Researcher: How does a binder grip a surface where exposed strands set greasy side chains among acids and bases? It has to cover the former without stranding charges away from water. The target is an archaeal DUF371 domain-containing protein, and the binder is a nanobody.

Target: MEFVIHAKGHENVRALHKTTLEITKETYLTPRGDCIIGVSADKSMQDFPEEFKEKIRKSKRIIVEIEVEGIKDVVIGRGDERLILSHPTDIVIRKSDFICPRTLMIKANKGAKDINREIVEKLKNGANLTFRIIVE

Starting nanobody: EVQLVESGGGLVQAGGSLGLSCSASGLTYRIILAGWYRQAPGKQREFVARITSTGSTRYADTVKGRFTISRDNAKNTVYLQMNSLKPEDTAVYYCSSYVEDTGEYWGQGTLVTVSS

Here is the predicted structure of the unmutated complex.
């Protein structure tokens, strides 16, 4: 089961946060938002079908493919029955097990700092980003 | 330790076909996501194709309709069939695999050269 979100880079994308990675529907980004790799997302977790949310909560393996201009990176984490999956704008991947309304998945193998730097450079130039969530 | 070994690279004429394979060894768990990437001289490594454990595939736009990814779970092998090859397909091809509960692995690459 897959869900696709399209977002955009921004000149202030730095992708330096060690333990989290985020996309958001918000259009603003300052340099302090160092976990954010994409802004102006076309969907949020509110747009997830309920069956997709249940599959996320029960999954031990969630795959996120991040693609920018033909270059792809992959983040793997897990779901948890406690996931809320309802935030209207923000989607956060966490290396920790911390859960809040923004949290998509936990125990991820990558934070923003771990994303391919060539992708990050394209995002600084405003490139389009595809954020594909795969739950099997 | 898990190791991935690509094979099948070589020299081929434009318009020709070539099959790549990626054999995995040392697996304790199954491959949940496998893919092919390529890197031409002086360029960034780029996505080519990937396949999930359930057989769902995705391709880069530049190879759609010409390349086919498949897998044989019994042999722990991932294939890339390349048809209608162009000089622009010349690159080192790398396989990657995410192994359940183990992590991501990469092969050392196999060179594909497409001559006119």
């Amino acid at each position: 089961m897959e869900f696709v979100i399209h977002a955009k880079g921004h000149e202030n994308v730095r992708a330096l946060h060690k333990t989290t990675l985020e996309i958001t529907k918000e259009t603003y980004l300052t340099p302090r938002g160092d976990c954010i790799i994409g802004v102006s997302a076309d969907k949020s977790m509110q747009d997830f079908p309920e069956e997709f949310k249940e599959k996320i909560r029960k999954s031990k393996r969630i795959i996120v493919e991040i693609e920018v201009e033909g270059i792809k990176d992959v983040v793997i984490g897990r779901g948890d029955e406690r996931l809320i999956l309802s935030h209207p704008t923000d989607i956060v991947i966490r290396k920790s097990d911390f859960i809040c309304p923004r949290t998509l998945m936990i125990k991820a193998n990558k934070g923003a700092k771990d994303i391919n730097r060539e992708i990050v450079e394209k995002l600084k130039n405003g490139a389009n980003l595809t954020f594909r969530i795969i739950v099997e | 330790e898990v190791q991935l070994v690509e094979s099948g690279g070589g020299l081929v004429q434009a318009g020709g076909s070539l099959g790549l394979s990626c054999s995995a060894s040392g697996l304790t768990y199954r491959i949940i996501l496998a893919g092919w990437y390529r890197q031409a001289p002086g360029k960034q490594r780029e996505f080519v194709a990937r396949i999930t454990s359930t057989g769902s595939t995705r391709y880069a736009d530049t190879v759609k309709g010409r390349f086919t990814i498949s897998r044989d779970n019994a042999k722990n092998t991932v294939y890339l069939q390349m048809n209608s090859l162009k000089p622009e397909d010349t690159a080192v091809y790398y396989c990657s695999s995410y192994v359940e509960d183990t992590g991501e692995y990469w092969g050392q690459g196999t060179l594909v050269t497409v001559s006119s």

Modeller: All structures and binding effects here come from computation, not measurement. Numbering is sequential along each chain, not by an antibody scheme. The starting nanobody has no reliable placement on the target. Each round is compared with the best design so far, the reference.

Researcher: What does T54G do, in the binder's CDR2?

Modeller: It is predicted to stabilize the complex and becomes the reference. A defined pose appears, with the backbone of G54 hydrogen bonding to target E136. Glycine may let the loop bend or approach in a way that branched threonine hinders.

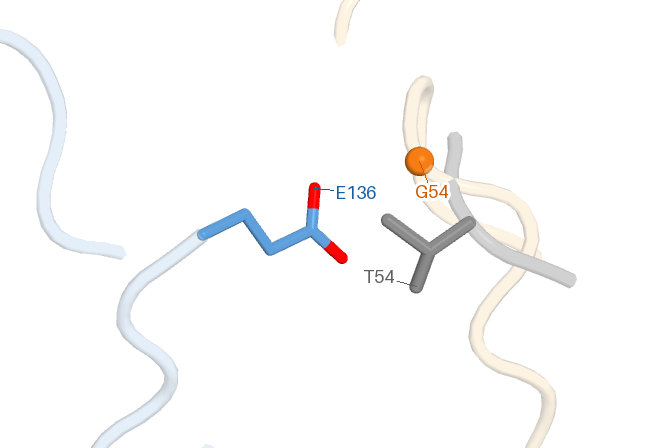
T54G beside target E136, with the old side chain gray, the new one orange and target residues blue. These views use one predicted model apiece and draw its polar contacts as dashes; the text follows the consensus of the predictions, so the two can differ.

Researcher: And I32G, in CDR1?

Modeller: That is predicted to be severely damaging, so I32 stays. Isoleucine rests against target R61 and I76, and without it the pose becomes uncertain. Glycine probably leaves that patch uncovered and loosens the loop.

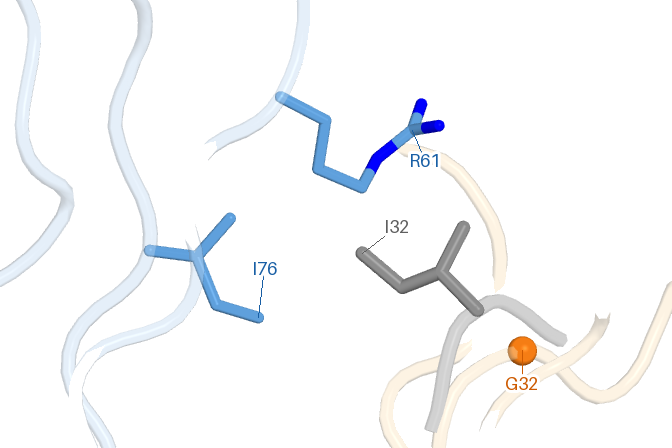
I32G laid onto the earlier design's pose, with target R61 and I76.

Researcher: What about Y98K, in CDR3?

Modeller: It is predicted to destabilize the complex greatly and is dropped. Y98 lies against target V74 and I76 and hydrogen bonds to K110 and the V74 backbone. With lysine, no dependable pose remains, plausibly because a thin, positive chain replaces a broad ring near another lysine.

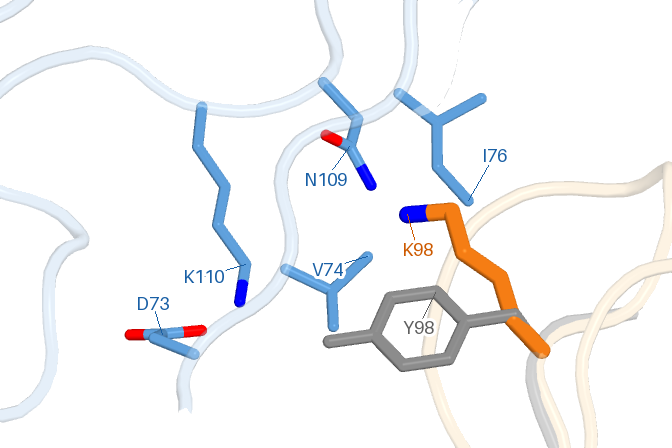
Y98K superimposed on the earlier pose, with target D73, V74, I76, N109 and K110.

Researcher: How does T52N fare, in CDR2?

Modeller: It is predicted to be very damaging, and we keep threonine. T52 both touches and hydrogen bonds to target E136, whereas the variant has no clear placement. Asparagine can hydrogen bond too, so threonine's compact shape and the position of its hydroxyl probably matter.

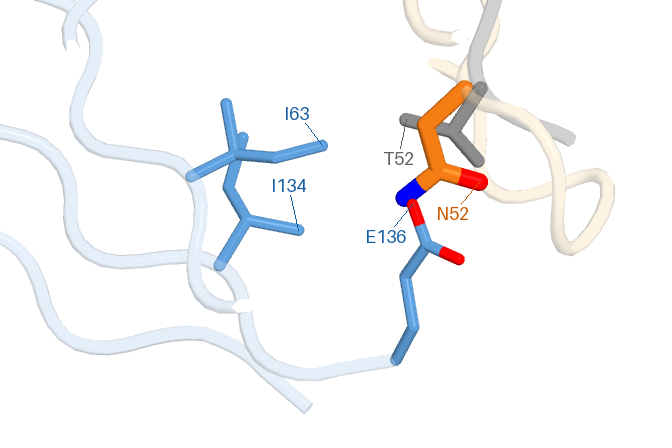
T52N with target I63, I134 and E136.

Researcher: Suppose we combine L33Y, S56K and E100W, one in each CDR.

Modeller: Together they are predicted to destabilize the complex sharply, and none is kept. In the reference, L33 contacts target V74, S56 hydrogen bonds to E2, and E100 forms a salt bridge with R61. Crowding or the loss of that charge pair could explain why the pose is lost, but no single change can be blamed.

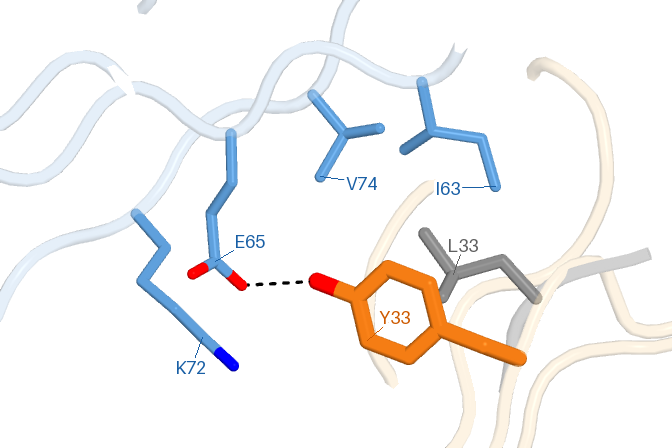
L33Y with target I63, E65, K72 and V74.

Researcher: What happens with T28I in CDR1, G54T in CDR2 and G103A in CDR3?

Modeller: The set is predicted to be highly damaging and is discarded. Binder T28 and G103 have no steady target contacts, while G54 makes the backbone bond to E136. Restoring threonine is the likely culprit, since the start also lacks a defined pose, though the other changes may contribute.

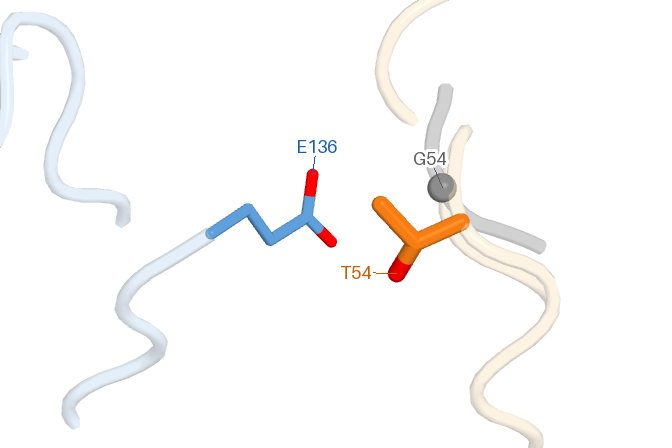
G54T next to target E136.

Researcher: How about L33M in CDR1, with V99T and T102S in CDR3?

Modeller: This combination is predicted to be advantageous and becomes the reference. Where L33 meets target V74, the flexible M33 lies against E65. Binder positions 99 and 102 previously lack steady contacts; now T99 grazes I76 and S102 hydrogen bonds to N109. Binder Y98 also gives up its bond to K110 and gains one to the K72 backbone. The added polar contact may help, but the credit belongs to the group.

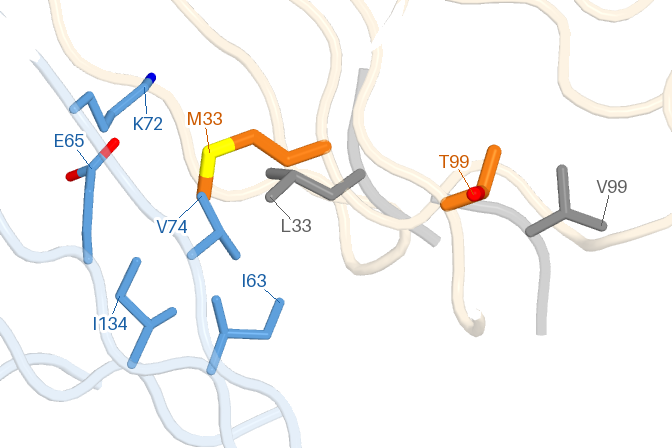
L33M and V99T with target I63, E65, K72, V74 and I134.

Researcher: Take R50K and T52Y in CDR2, plus T99M and E100W in CDR3.

Modeller: These are predicted to destabilize the complex severely, so the reference stands. Binder R50 bridges to target E2 and E65, despite nearby K72 and R132. T52 fits against I63, I134 and E136, T99 brushes I76, and E100 pairs with R61 while its backbone bonds to N109. The variant finds no reliable pose. Disturbed charge pairs and added bulk are both plausible causes.

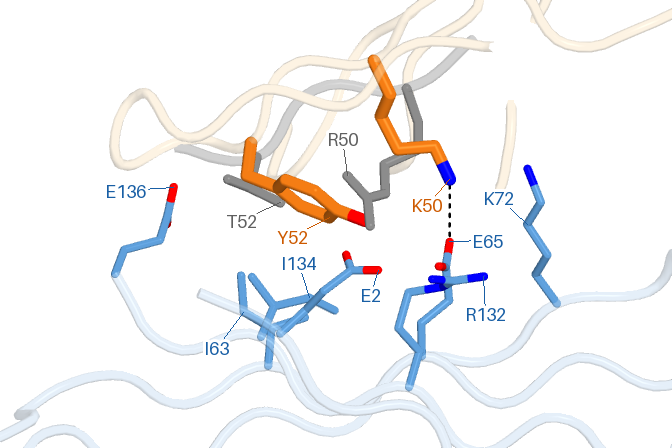
R50K and T52Y with target E2, I63, E65, K72, R132, I134 and E136.

Researcher: And E100G alone, in CDR3?

Modeller: By itself it is predicted to be strongly damaging, so E100 remains. Glycine removes the acid that pairs with target R61, and the pose becomes doubtful. Extra flexibility may also unsettle the backbone bond to N109. Both sets containing E100W remove this acid too, which fits a role for the salt bridge.

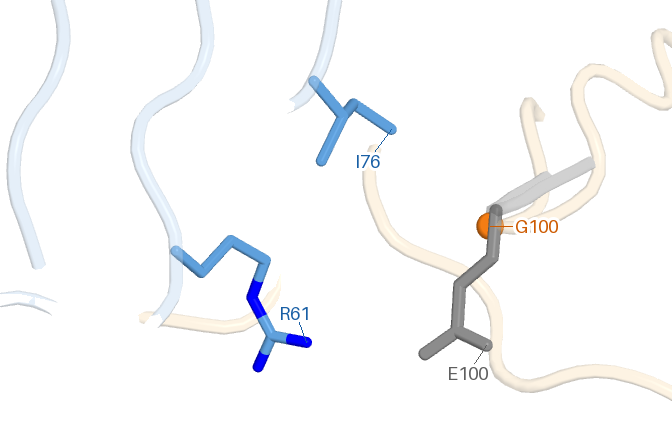
E100G with target R61 and I76.

Researcher: What does Y98W do, in the same loop?

Modeller: It is predicted to stabilize the complex and is carried forward. Tryptophan keeps tyrosine's packing against target K72 and V74 but loses the hydrogen bond to the K72 backbone. Taken with Y98K, this suggests that a broad aromatic face matters more here than the hydroxyl.

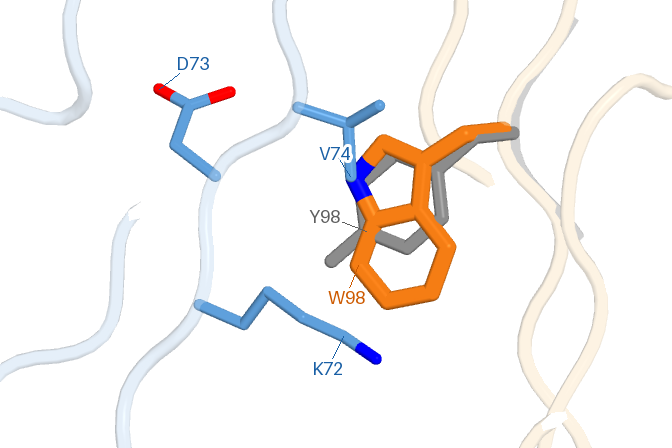
Y98W with target K72, D73 and V74.

Researcher: And R58K, in CDR2?

Modeller: Although it preserves the charge, it is predicted to be very damaging and is rejected. R58 forms salt bridges with target E65 and E67 and lies against R132, close to K72. With lysine, the placement is unreliable. Arginine's flat, spread-out charge can span two acids and stack on another arginine, which lysine probably cannot match.

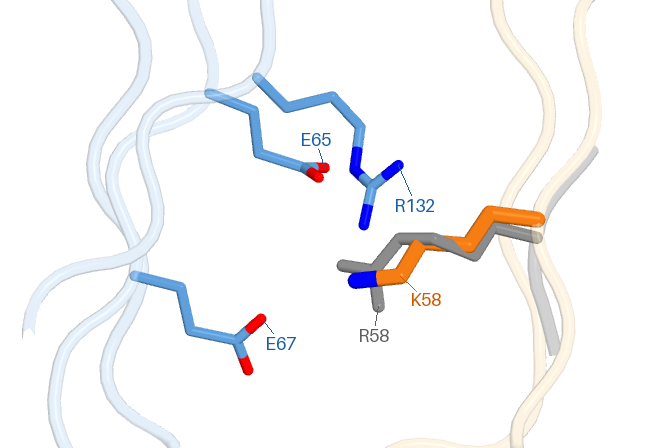
R58K with target E65, E67 and R132.

Researcher: What about its neighbour, with T57I?

Modeller: That is predicted to be advantageous and joins the reference. Neither residue contacts the target steadily, and binder T52 even loses its contact with target I134. The contacts do not explain the gain.

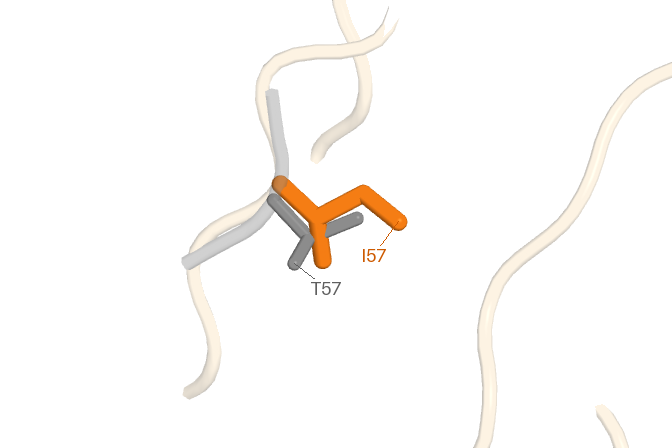
T57I, with no target residue close enough to be drawn.

Researcher: Consider T52I and G55W in CDR2, with T99V and S102D in CDR3.

Modeller: The group is predicted to destabilize the complex greatly and is set aside, with no trustworthy pose. T52I removes the hydroxyl available to target E136, and G55W adds bulk where glycine just skims that residue. Binder T99 only brushes I76 and N109, but S102 hydrogen bonds to N109 and rests against K110. Any of these changes could contribute.

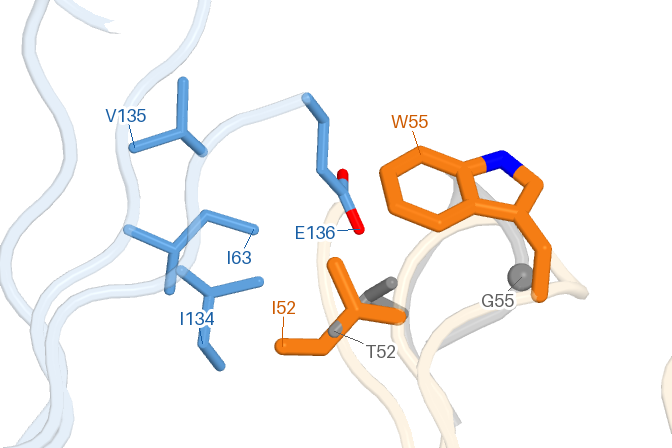
T52I and G55W laid onto the earlier pose, with target I63, I134, V135 and E136.

Researcher: What of M33N in CDR1, S56P and R58F in CDR2, and D101N in CDR3?

Modeller: They are predicted to be severely damaging, and the reference is unchanged. M33 covers target E65 and V74, while S56 lightly touches I134 and E136, and D101 grazes N109. Phenylalanine cannot make R58's salt bridges, which makes it a suspect for the lost pose given R58K, but its effect is not isolated.

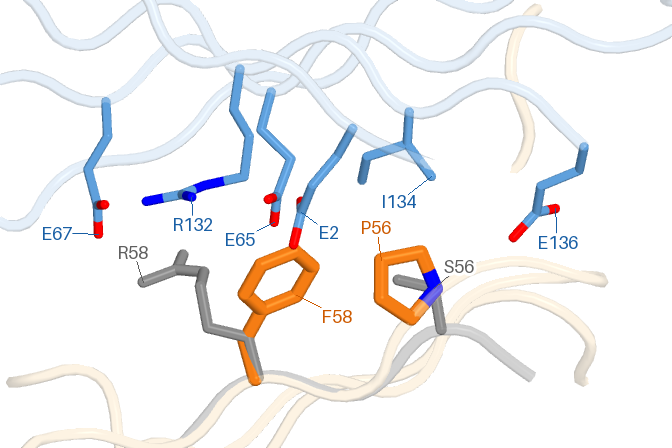
R58F and S56P superimposed on the earlier pose, with target E2, E65, E67, R132, I134 and E136.

Researcher: And Y29L and R30P in CDR1, with G103K and E104Q in CDR3?

Modeller: Jointly they are predicted to stabilize the complex, and all are kept. Binder positions 29, 30 and 103 make no steady target contact before or after. E104 sits near target D73, whereas neutral Q104 just touches K72, which may relieve repulsion. Binder S102 gains hydrogen bonds to the V74 backbone and, through its own backbone, to K110, while losing one to the N109 backbone. Binder I32 loses contact with I63. The gain cannot be assigned to one change.

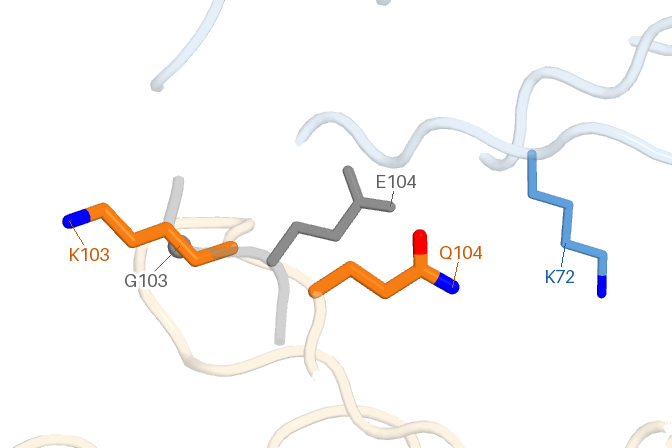
E104Q and G103K with target K72.

Researcher: Which design comes out best overall?

Modeller: This one, carrying Y29L, R30P, L33M, T54G, T57I, Y98W, V99T, T102S, G103K and E104Q. It has a confidently modelled interface and is predicted to form a far more stable complex than the start.

Final nanobody: EVQLVESGGGLVQAGGSLGLSCSASGLTLPIIMAGWYRQAPGKQREFVARITSGGSIRYADTVKGRFTISRDNAKNTVYLQMNSLKPEDTAVYYCSSWTEDSKQYWGQGTLVTVSS

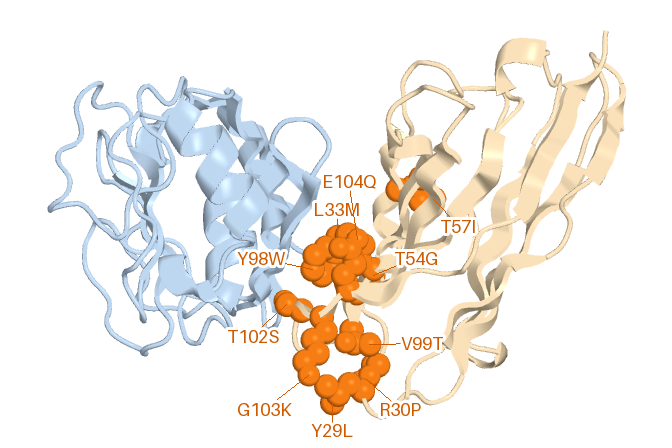
The final complex, with the target pale blue, the binder pale orange and side chains that differ from the start as orange spheres.

Researcher: So what does this target want from a binder?

Modeller: The predictions favor well-placed charges around nonpolar packing. Binder R50 pairs with target E2 and E65, R58 with E67, and E100 with R61. For packing, they favor I32 against R61 and I76, and a large aromatic at 98 over K72, D73 and V74. M33 against E65 has support only as part of a group.

In CDR2, they favor compact residues, with T52 and G54 hydrogen bonding to target E136. Binder S53 and S56 add bonds to R61 and E2, while S102 in CDR3 engages V74, N109 and K110, though none of these serines is tested alone.

They argue against glycine at binder positions 32 or 100, threonine at 54 and lysine at 98. Even the seemingly mild T52N and R58K are best avoided, since shape appears to matter here alongside polarity and charge.